A nanobody against BMERB domain containing 1

We begin with a nanobody of 113 residues that sits against a helical surface of its target, BMERB domain containing 1, using its CDR loops and part of its framework. Every structure and outcome we discuss is a computed prediction, plausible but untested by experiment.

The target sequence is: MPEEIELEMAKIQRLREVLVRRESELRFMMDDIQLCKDIMNLKKELQNLVAIPEKEKTTTQKKREDELIQKIHKLVQKRDFLVDDAEVERLREQEEDKEMAEFLRIKLKPLDKVTQPPASKVYLSLY

The starting nanobody is: DVQLVESGGGLVQPGGSLRLSCAASESLFWIDIMAWYRQGPGEQRELVAVITALGRTRYADSVKGRFTISRDNAKNMVYLLMSNLRPEDTAVYYCNRRFFGPWGQGTQVTVSS

Modelled complex:
């Protein structure tokens, strides 16, 4: 009875850990999506300006093209730093999950390797 | 929208090398964050390597020092150079943009004697 409660509490704590990771991941993805939208909006405007033949571009259009290139570059740099930090954490989490899975395999493997006695031997010991 | 085609897999002996390629069809590819993933038999897909738009790279611990991700933005290509291959590297390898699905068909890498 206390051992069953202890096991269920461990399962609940594991679930809490998974949910905390998911919340953190979703919060980061929402922030990254907004940054991507800003970059993509500037990208669309730049593509429209680049499509204009150079002979037909006004001075204002050429200046705006240069501004867009600089703005996009700065936003991409900002995103690189934000994403790099998140990727370090996600690779860490992936490694921790693999270590946990290997730990459980090793702990269960000795139990599996302690072979069941032959059925007849088990049967005799019970009766 | 964006199509990603993986290639370069095959059968190699342990200790061998392979270079995987990923071709993208989208212009302005250089702003994408690209990654290689793999999925072994009966396993979940795992992240192997990431390369950011500006060329920063990160690797799973299991492949550090043996695999190198790189990109050629002029050709819209991402590469994974795999060296000192081990049987446990046997998997289907996928290229994808980070935080984007769906997945392509991947390329099979088999490391066996």

Numbering runs sequentially along each chain, with no antibody scheme. In CDR1, the binder's Trp30 and Ile31 rest against target Val76. In CDR2, Thr52, Leu54 and Arg58 meet an acidic stretch of the target around Asp80 and Asp84. From CDR3, Arg98 pairs with target Glu87 and Phe99 lies against target Phe28. The framework adds Leu47 against target Leu91, and a salt bridge from Glu46 to target Lys98.

Our first mutant changes the binder's leucine 54 to proline, and it is predicted to underperform the starting design in binding. The leucine lies against target Val76, Gln77 and Asp80, with a backbone hydrogen bond to Asp80. The mutant has no reliable placement on the target. Proline lacks an amide hydrogen and restricts the backbone, so it may disrupt both that bond and the shape of CDR2.

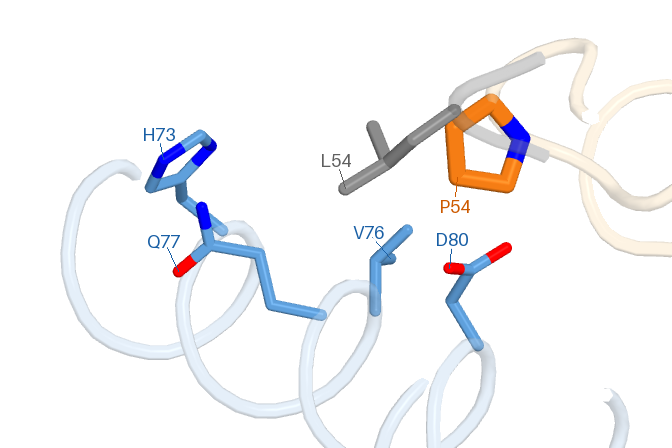
Leucine 54 to proline, with the old side chain in gray, the new one in orange, and target His73, Val76, Gln77 and Asp80 in blue. Only one of the repeated predictions is pictured each time, with dashes for its possible hydrogen bonds; the discussion ignores those that don't recur across predictions.

As for alanine 53 to lysine, next door, the binder is expected to end up binding worse. The alanine only grazes target Val76 and Asp80, and with lysine the binding arrangement becomes uncertain. A positive charge near an aspartate sounds attractive, but there may be too little room for so long a side chain.

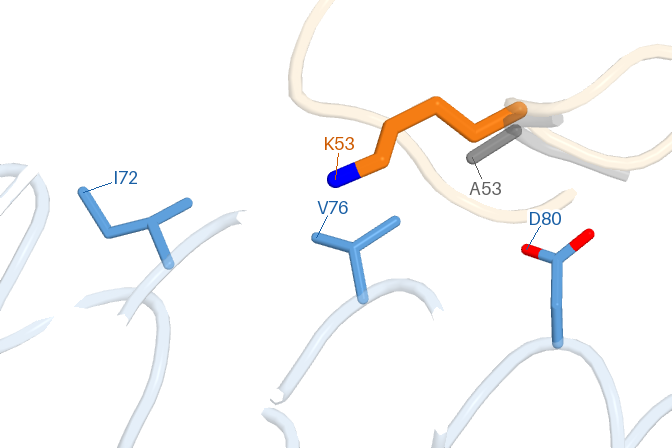
Alanine 53 to lysine, overlaid on the earlier pose, with target Ile72, Val76 and Asp80.

When we change the binder's arginine 58 to serine, predicted binding weakens. The arginine forms a salt bridge with target Asp84 and leans on Val88 of the same chain, whereas the mutant finds no convincing position. Serine is short and neutral, so it probably supplies neither the reach nor the charge.

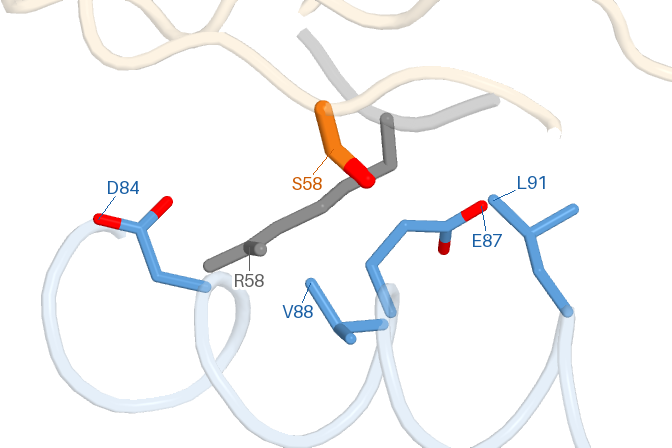
Arginine 58 to serine, beside target Asp84, Glu87, Val88 and Leu91.

With isoleucine 31 to leucine, in CDR1, the computed affinity moves sharply upward. Isoleucine touches target Val76. Leucine keeps that contact, reaches target Ile39, and makes a backbone hydrogen bond to target Arg79. Over in CDR2, Thr52 gains packing against target Val83, and Arg56 gains a salt bridge to target Asp80. Moving the side chain's branch one carbon outward seems to let the whole binder seat better. We carry Leu31 forward.

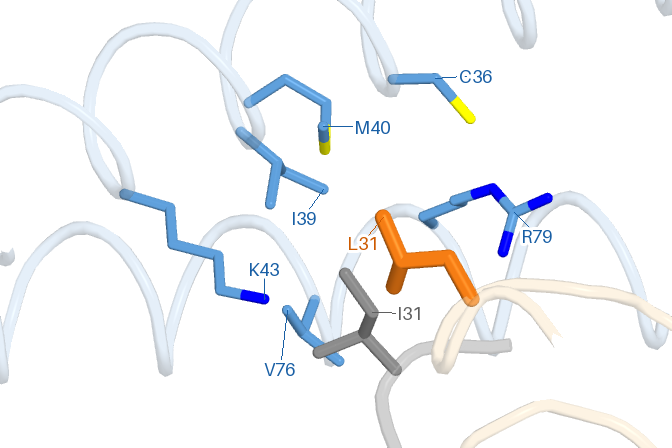
Isoleucine 31 to leucine, among target Cys36, Ile39, Met40, Lys43, Val76 and Arg79.

Next comes the binder carrying arginine 98 to threonine, which is predicted to fall far short of the best design so far. This CDR3 arginine lies along target Glu87 and forms a salt bridge with it, though it also sits near the like charge of target Arg90. With threonine, no dependable complex emerges, so we have no new contacts to tell us what causes the loss.

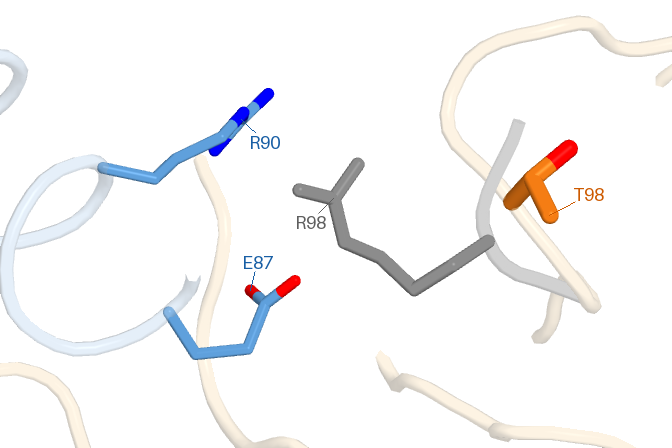
Arginine 98 to threonine, overlaid on the earlier pose, with target Glu87 and Arg90.

As for leucine 28 to aspartate, the modelled binder ends up binding better. By this stage the CDR1 leucine has no consistent contact with the target, and the aspartate merely brushes target Met40. The contacts don't explain the gain. Asp28 joins Leu31 in the best design so far.

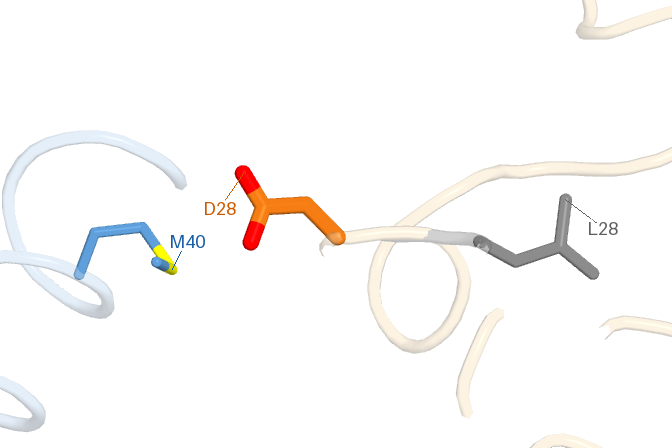
Leucine 28 to aspartate near target Met40, with the earlier binder overlaid on the new pose.

When we change arginine 58 to tyrosine, the binder's grip is predicted to weaken greatly. Tyrosine hydrogen bonds to target Asp84 and lies against target Asp84, Glu87 and Val88, but the salt bridge from this position is gone. The binder's Arg56 picks up a bridge to Asp84 while losing packing, and its Ala53 loses a backbone hydrogen bond to target Asp80. A neutral ring, however much it touches, appears to be a poor substitute for a positive charge here.

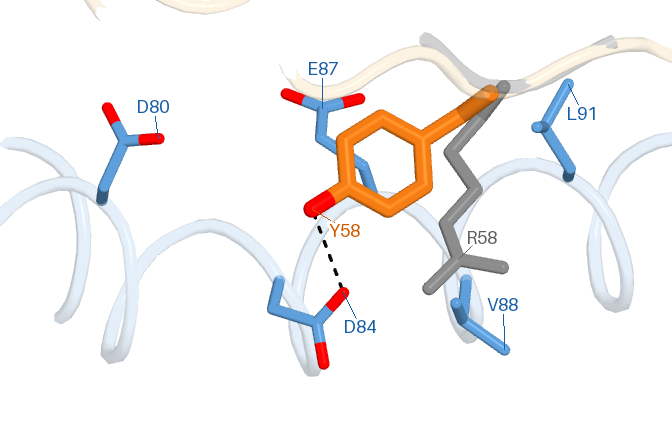
Arginine 58 to tyrosine, beside target Asp80, Asp84, Glu87, Val88 and Leu91.

With the binder's leucine 54 changed to valine, computed affinity hardly moves. Valine still touches target Asp80, but gives up the backbone bond to it and the contacts with target Val76 and Gln77. Neighbouring CDR2 residues lose some contacts too. Those interactions seem dispensable when a compact hydrophobic residue holds the position. With nothing gained, we keep leucine.

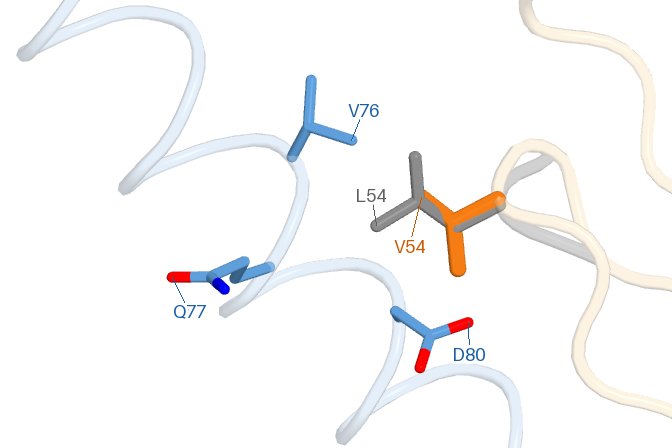
Leucine 54 to valine, with target Val76, Gln77 and Asp80.

Now take the binder carrying tryptophan 30 to glutamate, which is expected to bind far less well than the best design so far. In the current pose, this CDR1 tryptophan rests against target Lys43. Glutamate could in principle pair with that lysine, yet the mutant cannot be placed with any certainty. The broad ring surface is probably what counts.

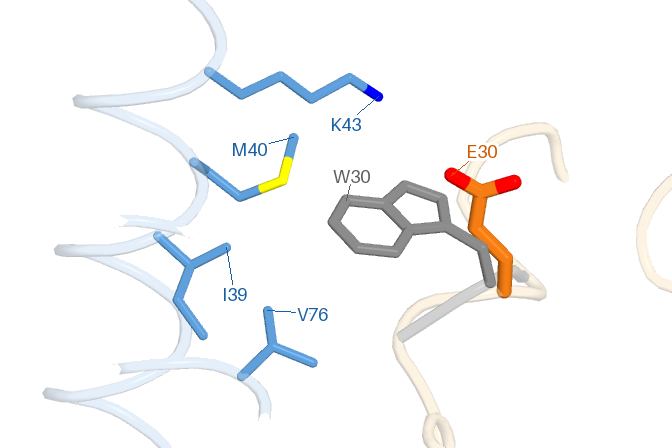
Tryptophan 30 to glutamate, overlaid on the earlier pose, with target Ile39, Met40, Lys43 and Val76.

As for leucine 31 to glutamate, the binder ends up with far worse predicted binding. Its Leu31 now nestles against target Ile39 and Met40, still with the backbone bond to target Arg79. The glutamate version has no clear binding mode. Pushing a carboxylate into this greasy patch would mean stripping away its water for little return, which is a likely reason.

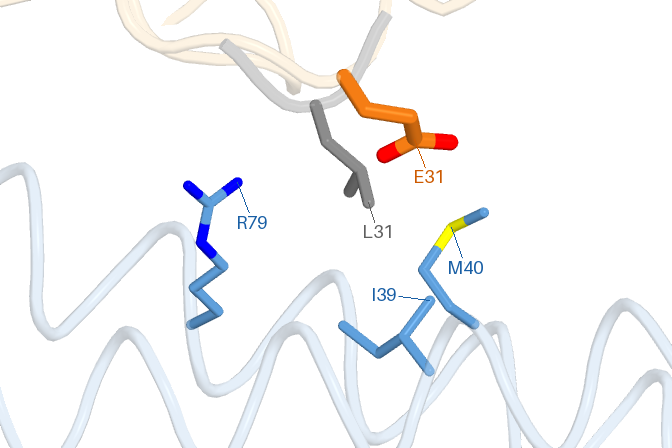
Leucine 31 to glutamate, overlaid on the earlier pose, with target Ile39, Met40 and Arg79.

When we change the binder's arginine 98 to glycine, modelled binding stays about the same. The salt bridge to target Glu87 goes, but so does the close approach of like charges at target Arg90. Glycine only skims Arg90, and the binder's Tyr37 gains a hydrogen bond to it, so losses and gains may cancel. Think back to threonine: losing the salt bridge cannot alone explain that result, and its branched shape may be the trouble. Arg98 stays.

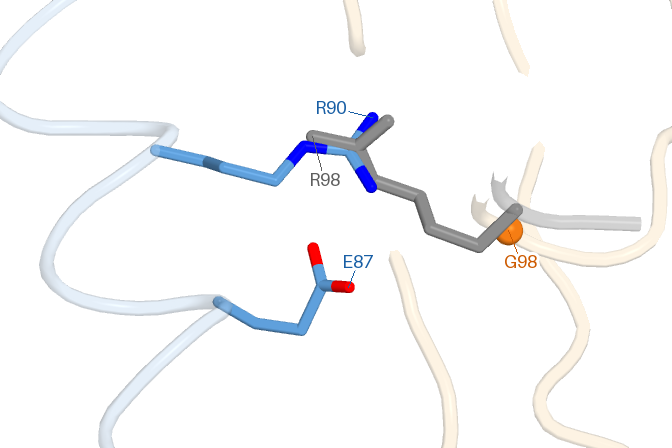
Arginine 98 to glycine, beside target Glu87 and Arg90.

With threonine 52 to isoleucine, in CDR2, predicted affinity moves downward. Both side chains sit against target Asp80 and Val83, but only threonine has a hydroxyl, and the hydrogen bond to Asp80 disappears. The binder's Ala53 also loses its backbone bond to that aspartate, and its Arg56 comes away from target Phe81. The aspartate seems to need a polar partner here.

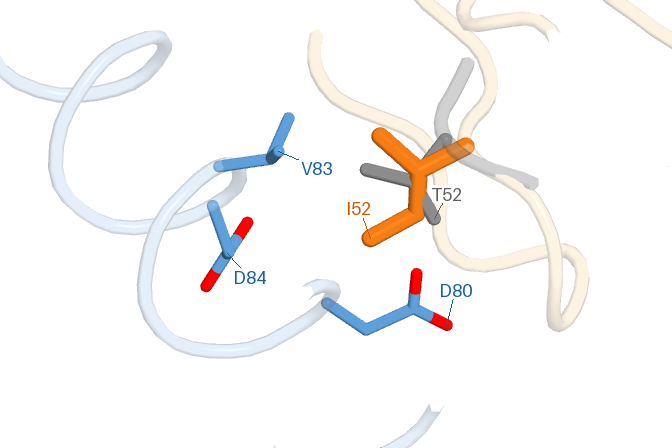
Threonine 52 to isoleucine, with target Asp80, Val83 and Asp84.

Consider the binder carrying leucine 54 to phenylalanine, which is predicted to underperform the best design so far by a wide margin. Leucine's fit against target Val76, Gln77 and Asp80 gives way to an unsettled complex. Since the smaller valine is tolerated, a reasonable inference is that the rigid ring is too bulky for this spot.

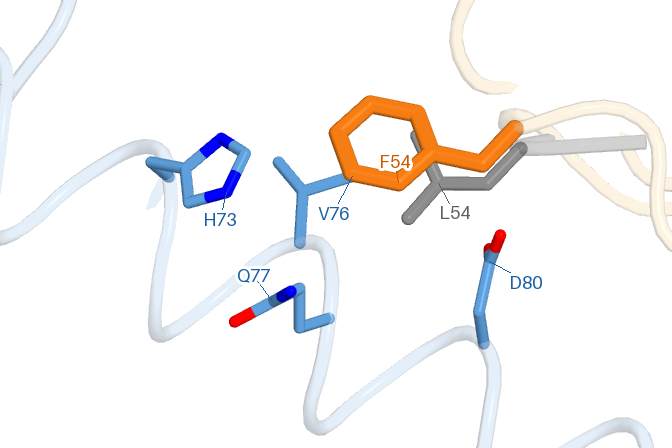
Leucine 54 to phenylalanine, with target His73, Val76, Gln77 and Asp80.

As for tryptophan 30 to arginine, the binder is expected to end up binding much worse. The ring that lies on target Lys43 is removed, and no trustworthy pose remains. Arginine might repel the lysine, but glutamate also does badly here, so the simpler reading is that neither charged side chain replaces the aromatic packing.

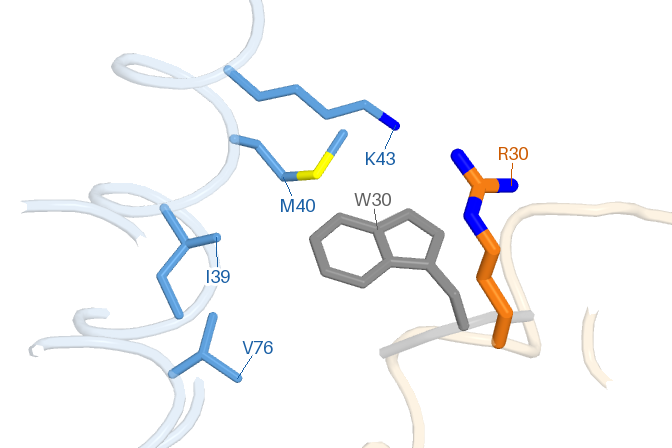
Tryptophan 30 to arginine, overlaid on the earlier pose, with target Ile39, Met40, Lys43 and Val76.

When we change phenylalanine 99 to tyrosine, in CDR3, binding is predicted to strengthen. The ring keeps its place against target Glu25, Phe28 and Met29, and the tyrosine adds a hydrogen bond to target Glu87. The binder's Arg98 also no longer crowds the positive charge of target Arg90. The benefit plausibly comes from adding a polar link at no cost in packing. We carry Tyr99 forward with Leu31 and Asp28.

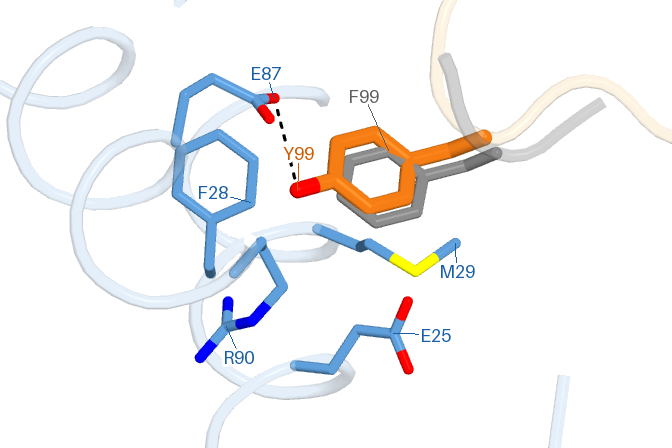
Phenylalanine 99 to tyrosine, among target Glu25, Phe28, Met29, Glu87 and Arg90.

With tyrosine 99 to serine, the binder's computed affinity drops. Serine makes only glancing contact with target Arg90, giving up the packing against target Glu25, Phe28 and Met29 and the bond to target Glu87. A hydroxyl apparently does little here without a ring to cover the surface and hold it within reach.

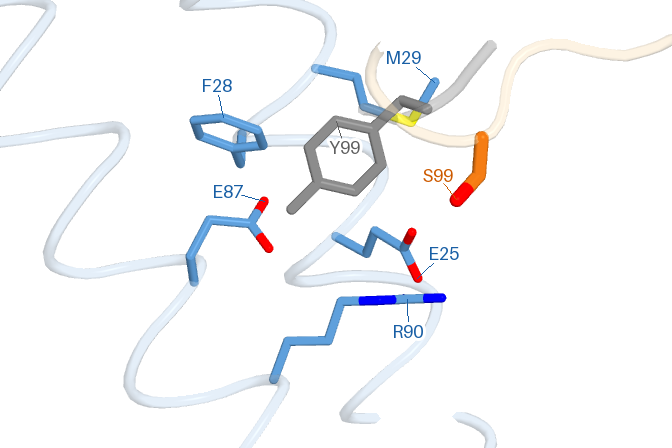
Tyrosine 99 to serine, among target Glu25, Phe28, Met29, Glu87 and Arg90.

Now comes the binder carrying aspartate 28 to glutamate, which is predicted to roughly match the best design so far in binding. Where aspartate just brushes target Met40, the longer glutamate rests on it and forms a salt bridge with target Lys43. The added contacts bring no clear benefit, perhaps because pinning down a flexible, well-hydrated side chain has its own cost. We keep aspartate.

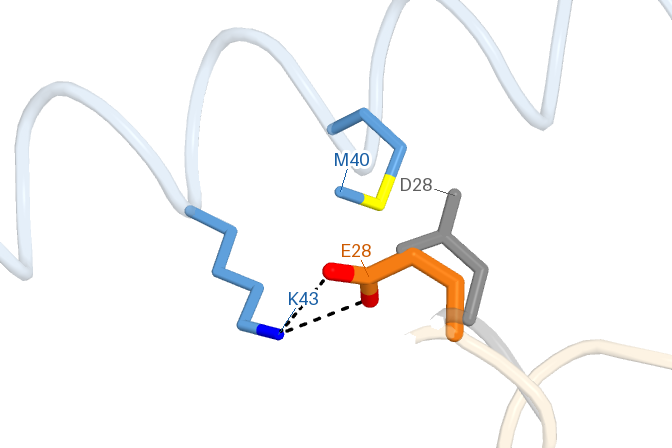
Aspartate 28 to glutamate, beside target Met40 and Lys43.

As for valine 50 to glutamine, the modelled binder ends up binding far worse. This CDR2 valine sits against target Glu87, and with glutamine the binder has no well-defined place on the target. Although its neighbour is charged, the position may be a tight space that suits a short, nonpolar side chain.

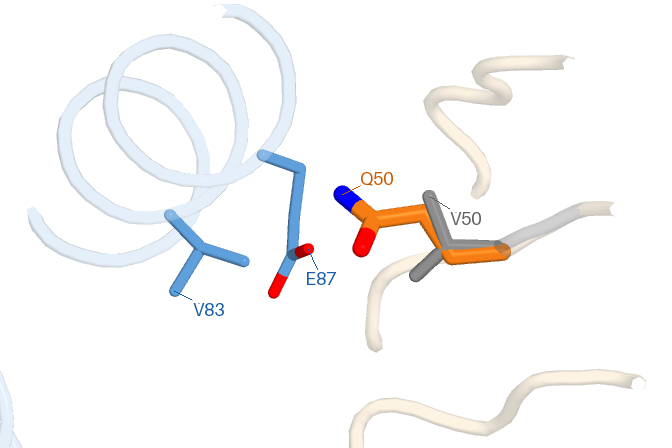
Valine 50 to glutamine, overlaid on the earlier pose, with target Val83 and Glu87.

The best design overall therefore combines leucine 28 to aspartate, isoleucine 31 to leucine and phenylalanine 99 to tyrosine. It is predicted to bind far better than the starting design, with a confidently modelled interface.

Its sequence is: DVQLVESGGGLVQPGGSLRLSCAASESDFWLDIMAWYRQGPGEQRELVAVITALGRTRYADSVKGRFTISRDNAKNMVYLLMSNLRPEDTAVYYCNRRYFGPWGQGTQVTVSS

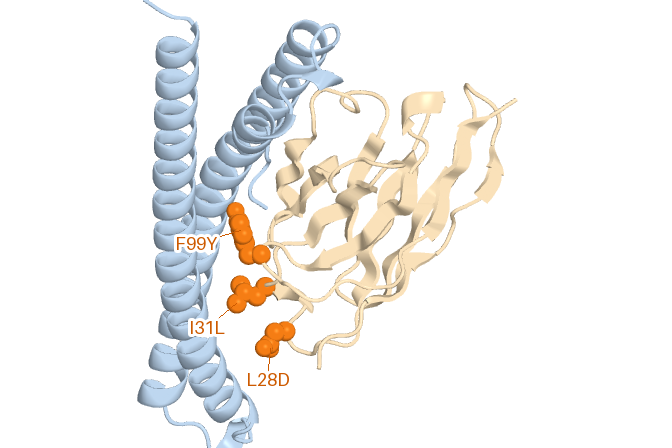
The whole final complex, with the target in pale blue, the binder in pale orange, and the side chains that differ from the start as orange spheres.

So what does this target want from a binder? In CDR1, the predictions favor tryptophan at 30 against target Lys43, and leucine at 31 on the hydrophobic patch around target Cys36, Ile39 and Met40. Either acidic residue serves at binder position 28. In CDR3 they favor tyrosine at 99, which spans from target Phe28 to Glu87, while position 98 accepts arginine or glycine.

Along the target's acidic stretch, the predictions favor a CDR2 with compact Val50, a hydrogen-bonding Thr52 facing target Asp80, a small residue at 53, leucine or valine at 54, and a positive Arg58 for target Asp84. The binder's framework contacts through Glu46 and Leu47 persist, though no mutant tests them.

On the binder, the predictions argue against charge at 30, glutamate at 31, long polar side chains at 50 and 53, isoleucine at 52, proline or a bulky ring at 54, neutral replacements at 58, threonine at 98 and loss of the ring at 99. Where a side chain already packs against this target, the changes they reward are small ones that keep its character and refine its fit.